Client: My target is a Pleosporales acylphosphatase: MSDKRISFKVDGEVQGVNFRSFTQKQAKSIGVTGFVSNASDGTVQGEAQGSEDKIKEFIQHLNKGPSAASVSGVEHNDISSKSGESGFNVQ

My starting minibinder is: SAFPGASVRRDKEGYVTVTLLLGGERKYITFRPAASLEERIRRLEEKARKVRAAYRRGEISSEEYRRAARQFRRLIRELKEEARRAQ

Predicted structure:
Amino acid sequence: MSDKRISFKVDGEVQGVNFRSFTQKQAKSIGVTGFVSNASDGTVQGEAQGSEDKIKEFIQHLNKGPSAASVSGVEHNDISSKSGESGFNVQ
Amino acid sequence: SAFPGASVRRDKEGYVTVTLLLGGERKYITFRPAASLEERIRRLEEKARKVRAAYRRGEISSEEYRRAARQFRRLIRELKEEARRAQ
């Protein structure tokens, strides 16, 4: 019953379109913990942790994005999981 | 020749994930079902340019760079072949 943790980076027209709020809402709905932030290179980045199926669903939500966003791809890679994390934060 | 981890996979919902092995770590790029072939290739080419820049800065060895370059070429070829078969 071990969770999977990913680092993610969302490319496209993704800043200034409420992407972080959208991500937090979807993560809370799925039950994924972690965080999301805007990066200086124009991307949206963060980390997410949950079951493999929840992480797959989370990546699908990132690829869709909020209605004003235009996502060109989602990079992700596995990273070490954390214990005791709750919630999904906007940073 | 075959190299582990460098692959193009499509799931049942149409999402396409490419897998790369960079610096001994697996990296993934997942595209939405509606992404065009050209959009997917452009994104891989952008990633390839960033890897080349890292090599020019001395951040990765020439061996690591050559392995990455072979992966990008194979993935682009696989995406093109998949698109051609779907016609």

Where do they meet?

Consultant: The binder's third strand pairs with the target strand carrying V74 and H76, and the site extends to a target helix bearing K56, I59, Q60 and N63. All structures and outcomes here are computed, not measured.

Client: In the binder, what does E13->R/I29->T/R32->H/E39->D do?

Consultant: Originally, E13 hydrogen-bonds to target Q60, I29 rests against target E75, and R32 bonds to target N63 and V71; E39 has no steady partner. The variant ranks far worse, with no reliable placement to show why.

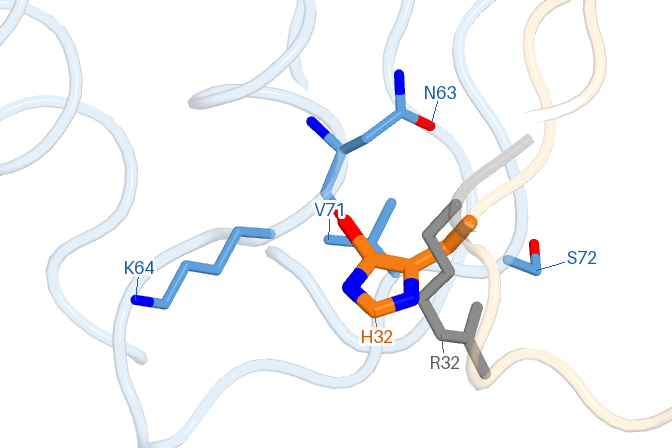
R32->H near target N63, K64, V71 and S72, with the old side chain gray, the new orange and target residues blue. Dashes in these pictures mark polar contacts in a single prediction; the text goes by what most predictions agree on, which may be fewer bonds.

Client: And T30->Q?

Consultant: T30, in the pairing strand, touches target I59, makes backbone hydrogen bonds to N63 and V74, and also bonds to H76. Predicted binding is far weaker. The pose is uncertain, but glutamine may be too long here.

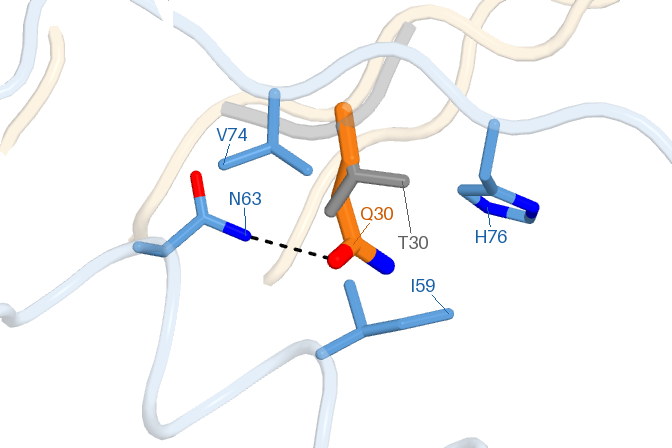
T30->Q beside target I59, N63, V74 and H76.

Client: What about Y28->H/T30->N/F31->M/R43->K?

Consultant: Near T30, Y28 pairs with target H76 and F31 covers target G73, while R43, on the first helix, forms salt bridges with target D11 and E75. By the model, this variant is far less likely to bind. No dependable pose emerges to apportion blame.

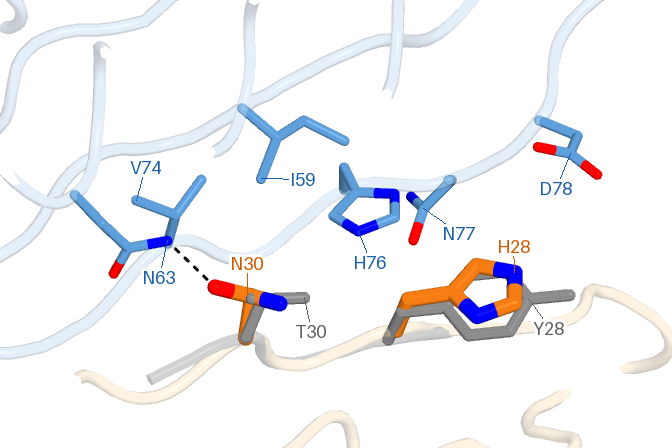
T30->N and Y28->H with target I59, N63, V74 and H76.

Client: And T30->N alone?

Consultant: This isolates the threonine between target I59 and H76, and it ranks far worse. Asparagine keeps the backbone bonds and adds a bond to target N63, but loses that to H76. Threonine's hydroxyl and strand-favoring branched shape probably both matter.

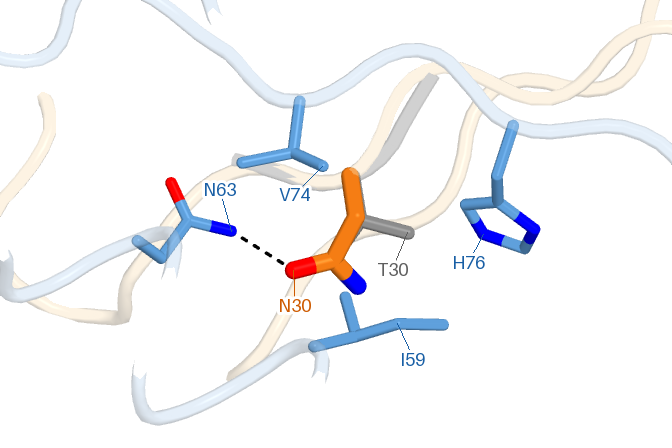
T30->N among target I59, N63, V74 and H76.

Client: How does E13->K fare?

Consultant: E13 reaches target Q60 from a loop. Predicted binding is essentially unchanged. Lysine also bonds to Q60, suggesting either charge serves, although binder D11 loses its salt bridge to target K56.

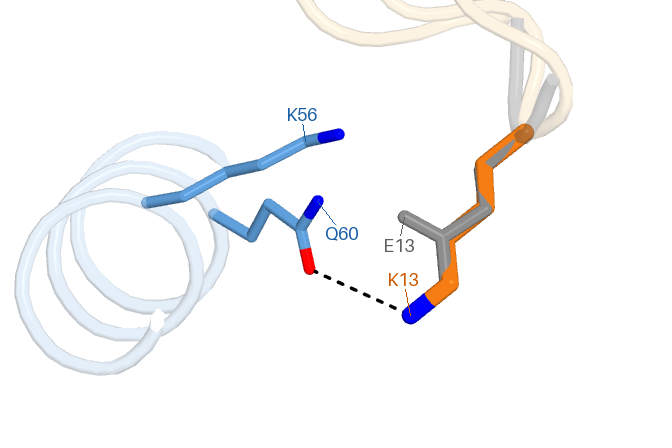
E13->K near target K56 and Q60.

Client: What of Y28->S/I29->V/E46->A/K47->R?

Consultant: Y28 lies against target H76, I29 and K47 meet target E75, the lysine through a salt bridge, and E46 has no regular contact. This ranks far worse. Those contacts survive, though binder K27 leaves target N77, so the contacts hardly explain the drop.

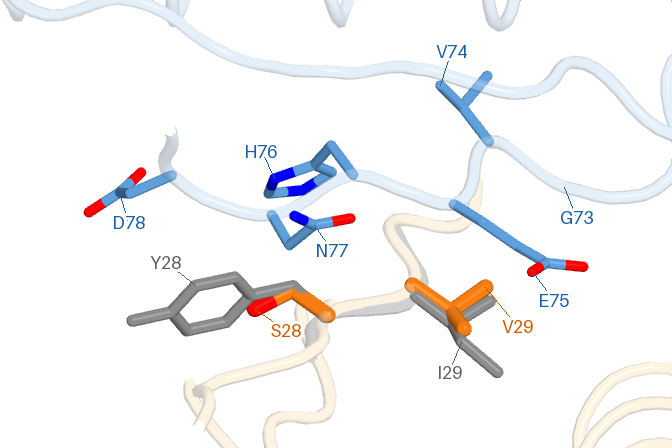
Y28->S and I29->V along target G73 through D78.

Client: And R32->A?

Consultant: This loop arginine hydrogen-bonds to target N63 and the V71 backbone. The variant ranks about level with the incumbent, still the starting design. Alanine merely touches N63, so those bonds seem dispensable.

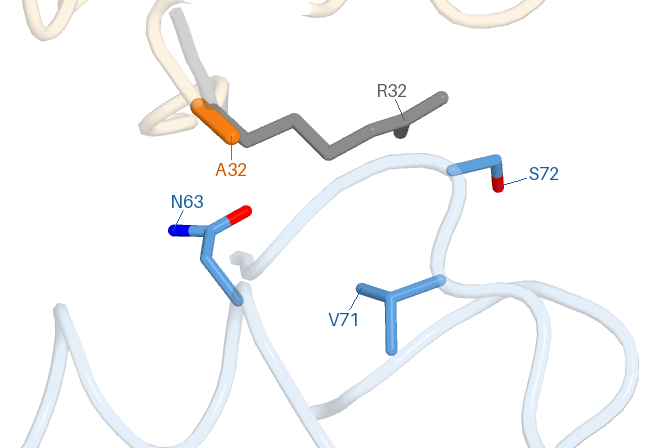
R32->A beside target N63, V71 and S72.

Client: What about R26->V/R32->N/E39->D/R43->K?

Consultant: R26 grazes target N77, R32 holds target N63 and V71, and R43 bridges target D11 and E75; E39 lacks a partner. Predicted binding is much weaker, and without a trustworthy pose the cause stays open.

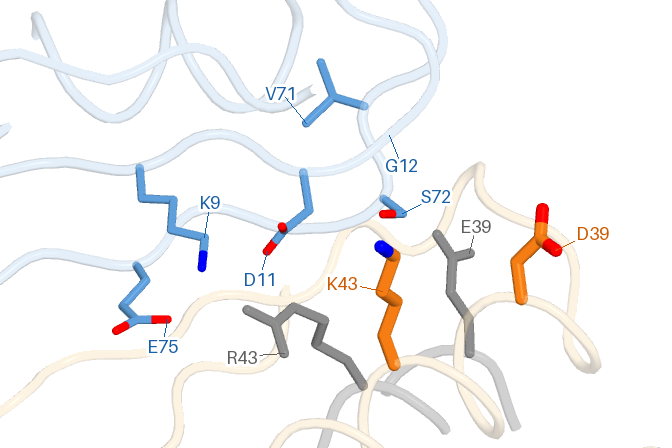
R43->K and E39->D with target K9, D11, S72 and E75.

Client: And E13->Q?

Consultant: This neutralizes the glutamate bonded to target Q60. The ranking hardly moves. Glutamine keeps the bond, again suggesting charge matters little here.

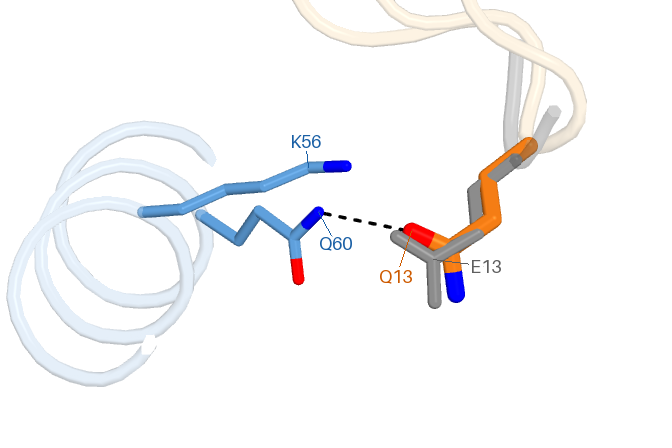
E13->Q near target K56 and Q60.

Client: What about E13->Q/I29->F/E39->D/K47->M?

Consultant: Besides that Q60 contact and the unengaged E39, this alters I29 and K47, both against target E75. The model finds binding far less likely and settles on no pose. Since E13->Q alone is tolerated, the others are the suspects, perhaps through losing lysine's charge.

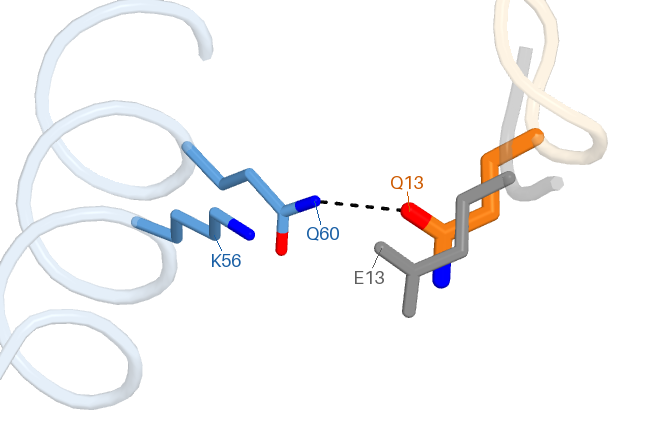
E13->Q in this variant, with target K56 and Q60.

Client: And E13->I/K27->R/I29->A/R32->S?

Consultant: The original residues meet target Q60, N77, E75 and N63, respectively. The variant ranks far worse. Its placement is unreliable, though alanine may support the pairing strand less well than isoleucine.

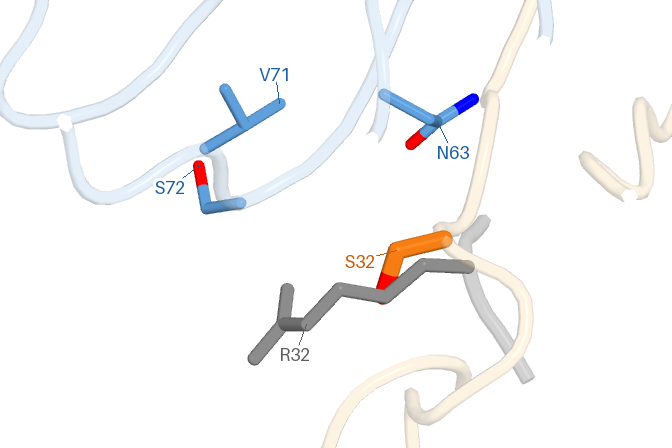
R32->S overlaid on the incumbent's pose, near target N63, V71 and S72.

Client: What of F31->W/A35->I/R40->K/E82->D?

Consultant: Only F31 has a steady contact, with target G73. Predicted binding is stronger, and this becomes the incumbent. W31 hydrogen-bonds to the target S72 backbone, I35 brushes target V71 and S72, and R32 gains a bond to the target N63 backbone. Tryptophan's ring NH, which phenylalanine lacks, plausibly helps, but no substitution can be credited alone.

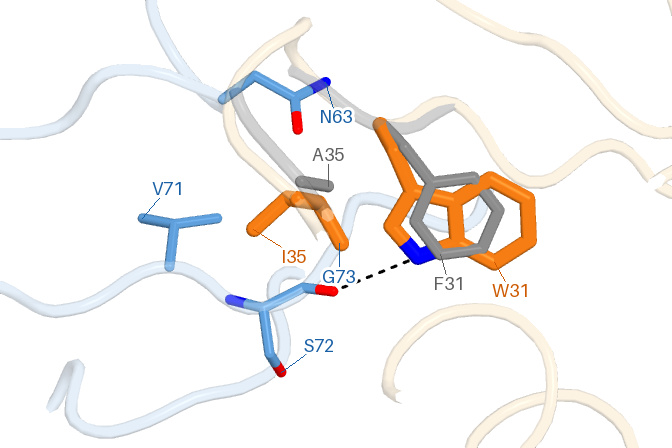
F31->W and A35->I with target N63, V71, S72 and G73.

Client: From there, R26->V/I29->S/T30->I/R43->E?

Consultant: R26 skims target N77, I29 meets target E75, T30 sits between target I59 and H76, and R43 bridges target D11. This ranks far worse, with no credible pose. Losing threonine's hydroxyl or placing glutamate near target acids could each hurt.

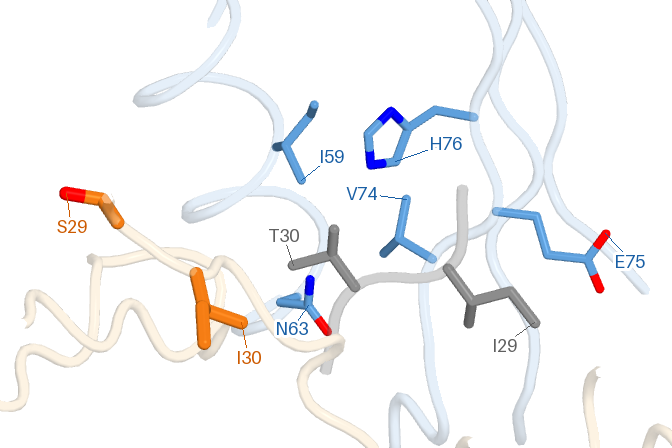
T30->I and I29->S overlaid on the incumbent's pose, near target I59, N63, V74, E75 and H76.

Client: And R43->F?

Consultant: R43 lies against target D11, forming a salt bridge. The variant ranks better and becomes the incumbent. Phenylalanine spreads across target D11, S72, G73 and E75, while binder I29 eases away from E75. Glycine's lack of a side chain probably leaves a shallow surface where a flat ring gains more than the exposed salt bridge offers.

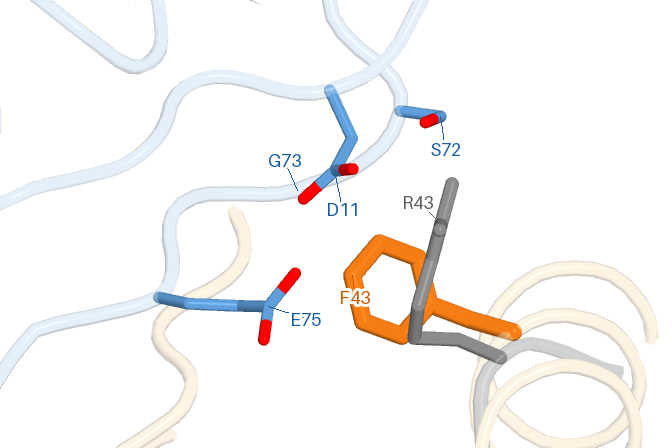
R43->F with target D11, S72, G73 and E75.

Client: What about E13->D/I29->V/T30->Y/K47->Q?

Consultant: E13 bonds to target Q60, I29 grazes target V74 and E75, T30 bonds to target N63, V74 and H76, and K47 bridges target E75. Predicted binding is far weaker. The pose is unresolved, but tyrosine may crowd threonine's site, and glutamine cannot form the salt bridge.

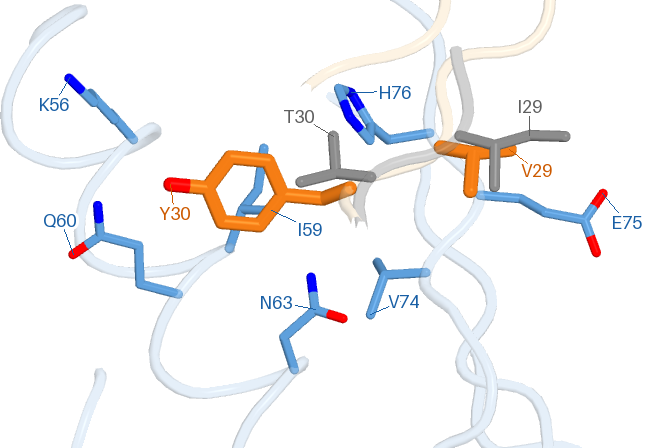
T30->Y and I29->V overlaid on the incumbent's pose, near target I59, N63, V74, E75 and H76.

Client: And R26->G/I29->Y/I35->L/F43->A?

Consultant: The first three lightly touch target N77, E75 and V71, respectively, while F43 covers the target G73 patch. This ranks worse. Y29 leans on target E75 and binder K27 gains a salt bridge to it, but A43 only brushes target S72. Losing the ring probably outweighs those gains.

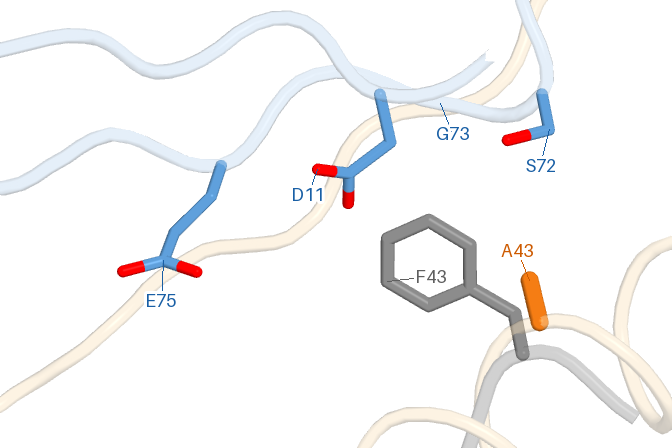
F43->A beside target D11, S72, G73 and E75.

Client: How about E13->F/R26->H/I29->D/F43->E?

Consultant: E13 holds target Q60, R26 and I29 skim the target strand, and F43 lies between target D11 and E75. By the model, binding is far less likely. No pose is convincing, though those target acids may repel the new carboxylates.

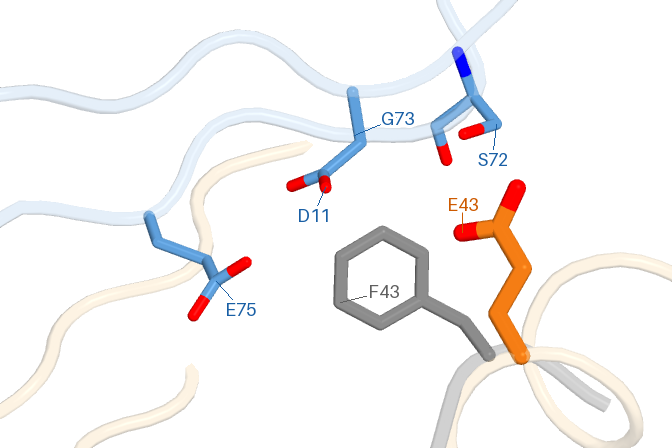
F43->E overlaid on the incumbent's pose, near target D11, S72, G73 and E75.

Client: And Y15->L/R26->K/R32->P/F43->L?

Consultant: Y15, on the second strand, rests on target Q60 and N63, R26 grazes target N77, R32 bonds to target N63 and V71, and F43 covers target G73. The variant ranks far worse. L15 and P32 retain only N63, K26 stays marginal, and L43 has no steady contact. The binder also loses its links to target K56, I59 and Q60. Proline's missing backbone NH and the two lost rings may all contribute.

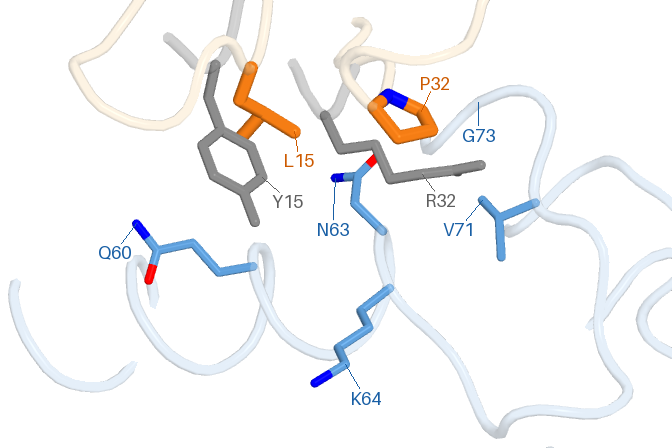
R32->P and Y15->L with target Q60, N63, K64, V71 and G73.

Client: Which design is best overall?

Consultant: The incumbent carrying F31->W/A35->I/R40->K/R43->F/E82->D, which ranks far better than the start and has a confidently predicted interface: SAFPGASVRRDKEGYVTVTLLLGGERKYITWRPAISLEEKIRFLEEKARKVRAAYRRGEISSEEYRRAARQFRRLIRELKEDARRAQ

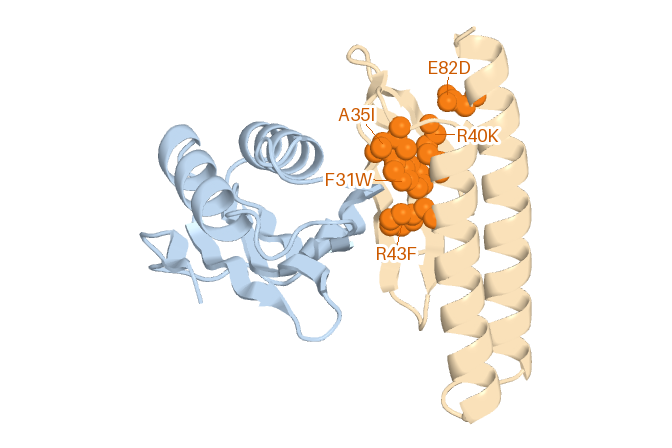
The final complex, with the target pale blue, the binder pale orange and side chains differing from the start as orange spheres.

Client: So what does this target want?

Consultant: The predictions favor a binder strand paired with target V74 and H76 through T30 and Y28. Position 30 wants threonine: glutamine and asparagine each sharply weaken predicted binding. They also favor aromatic rings around target S72 and G73, most clearly F43 and probably W31. The best design keeps Y15 against the target helix and K47 paired with target E75, though neither is tested alone. Binder position 13 accepts glutamate, lysine or glutamine, and position 32 tolerates alanine in the starting design. Avoid replacing T30 and, on the less direct evidence of combined substitutions, avoid shrinking F43 or putting acids near target D11 and E75.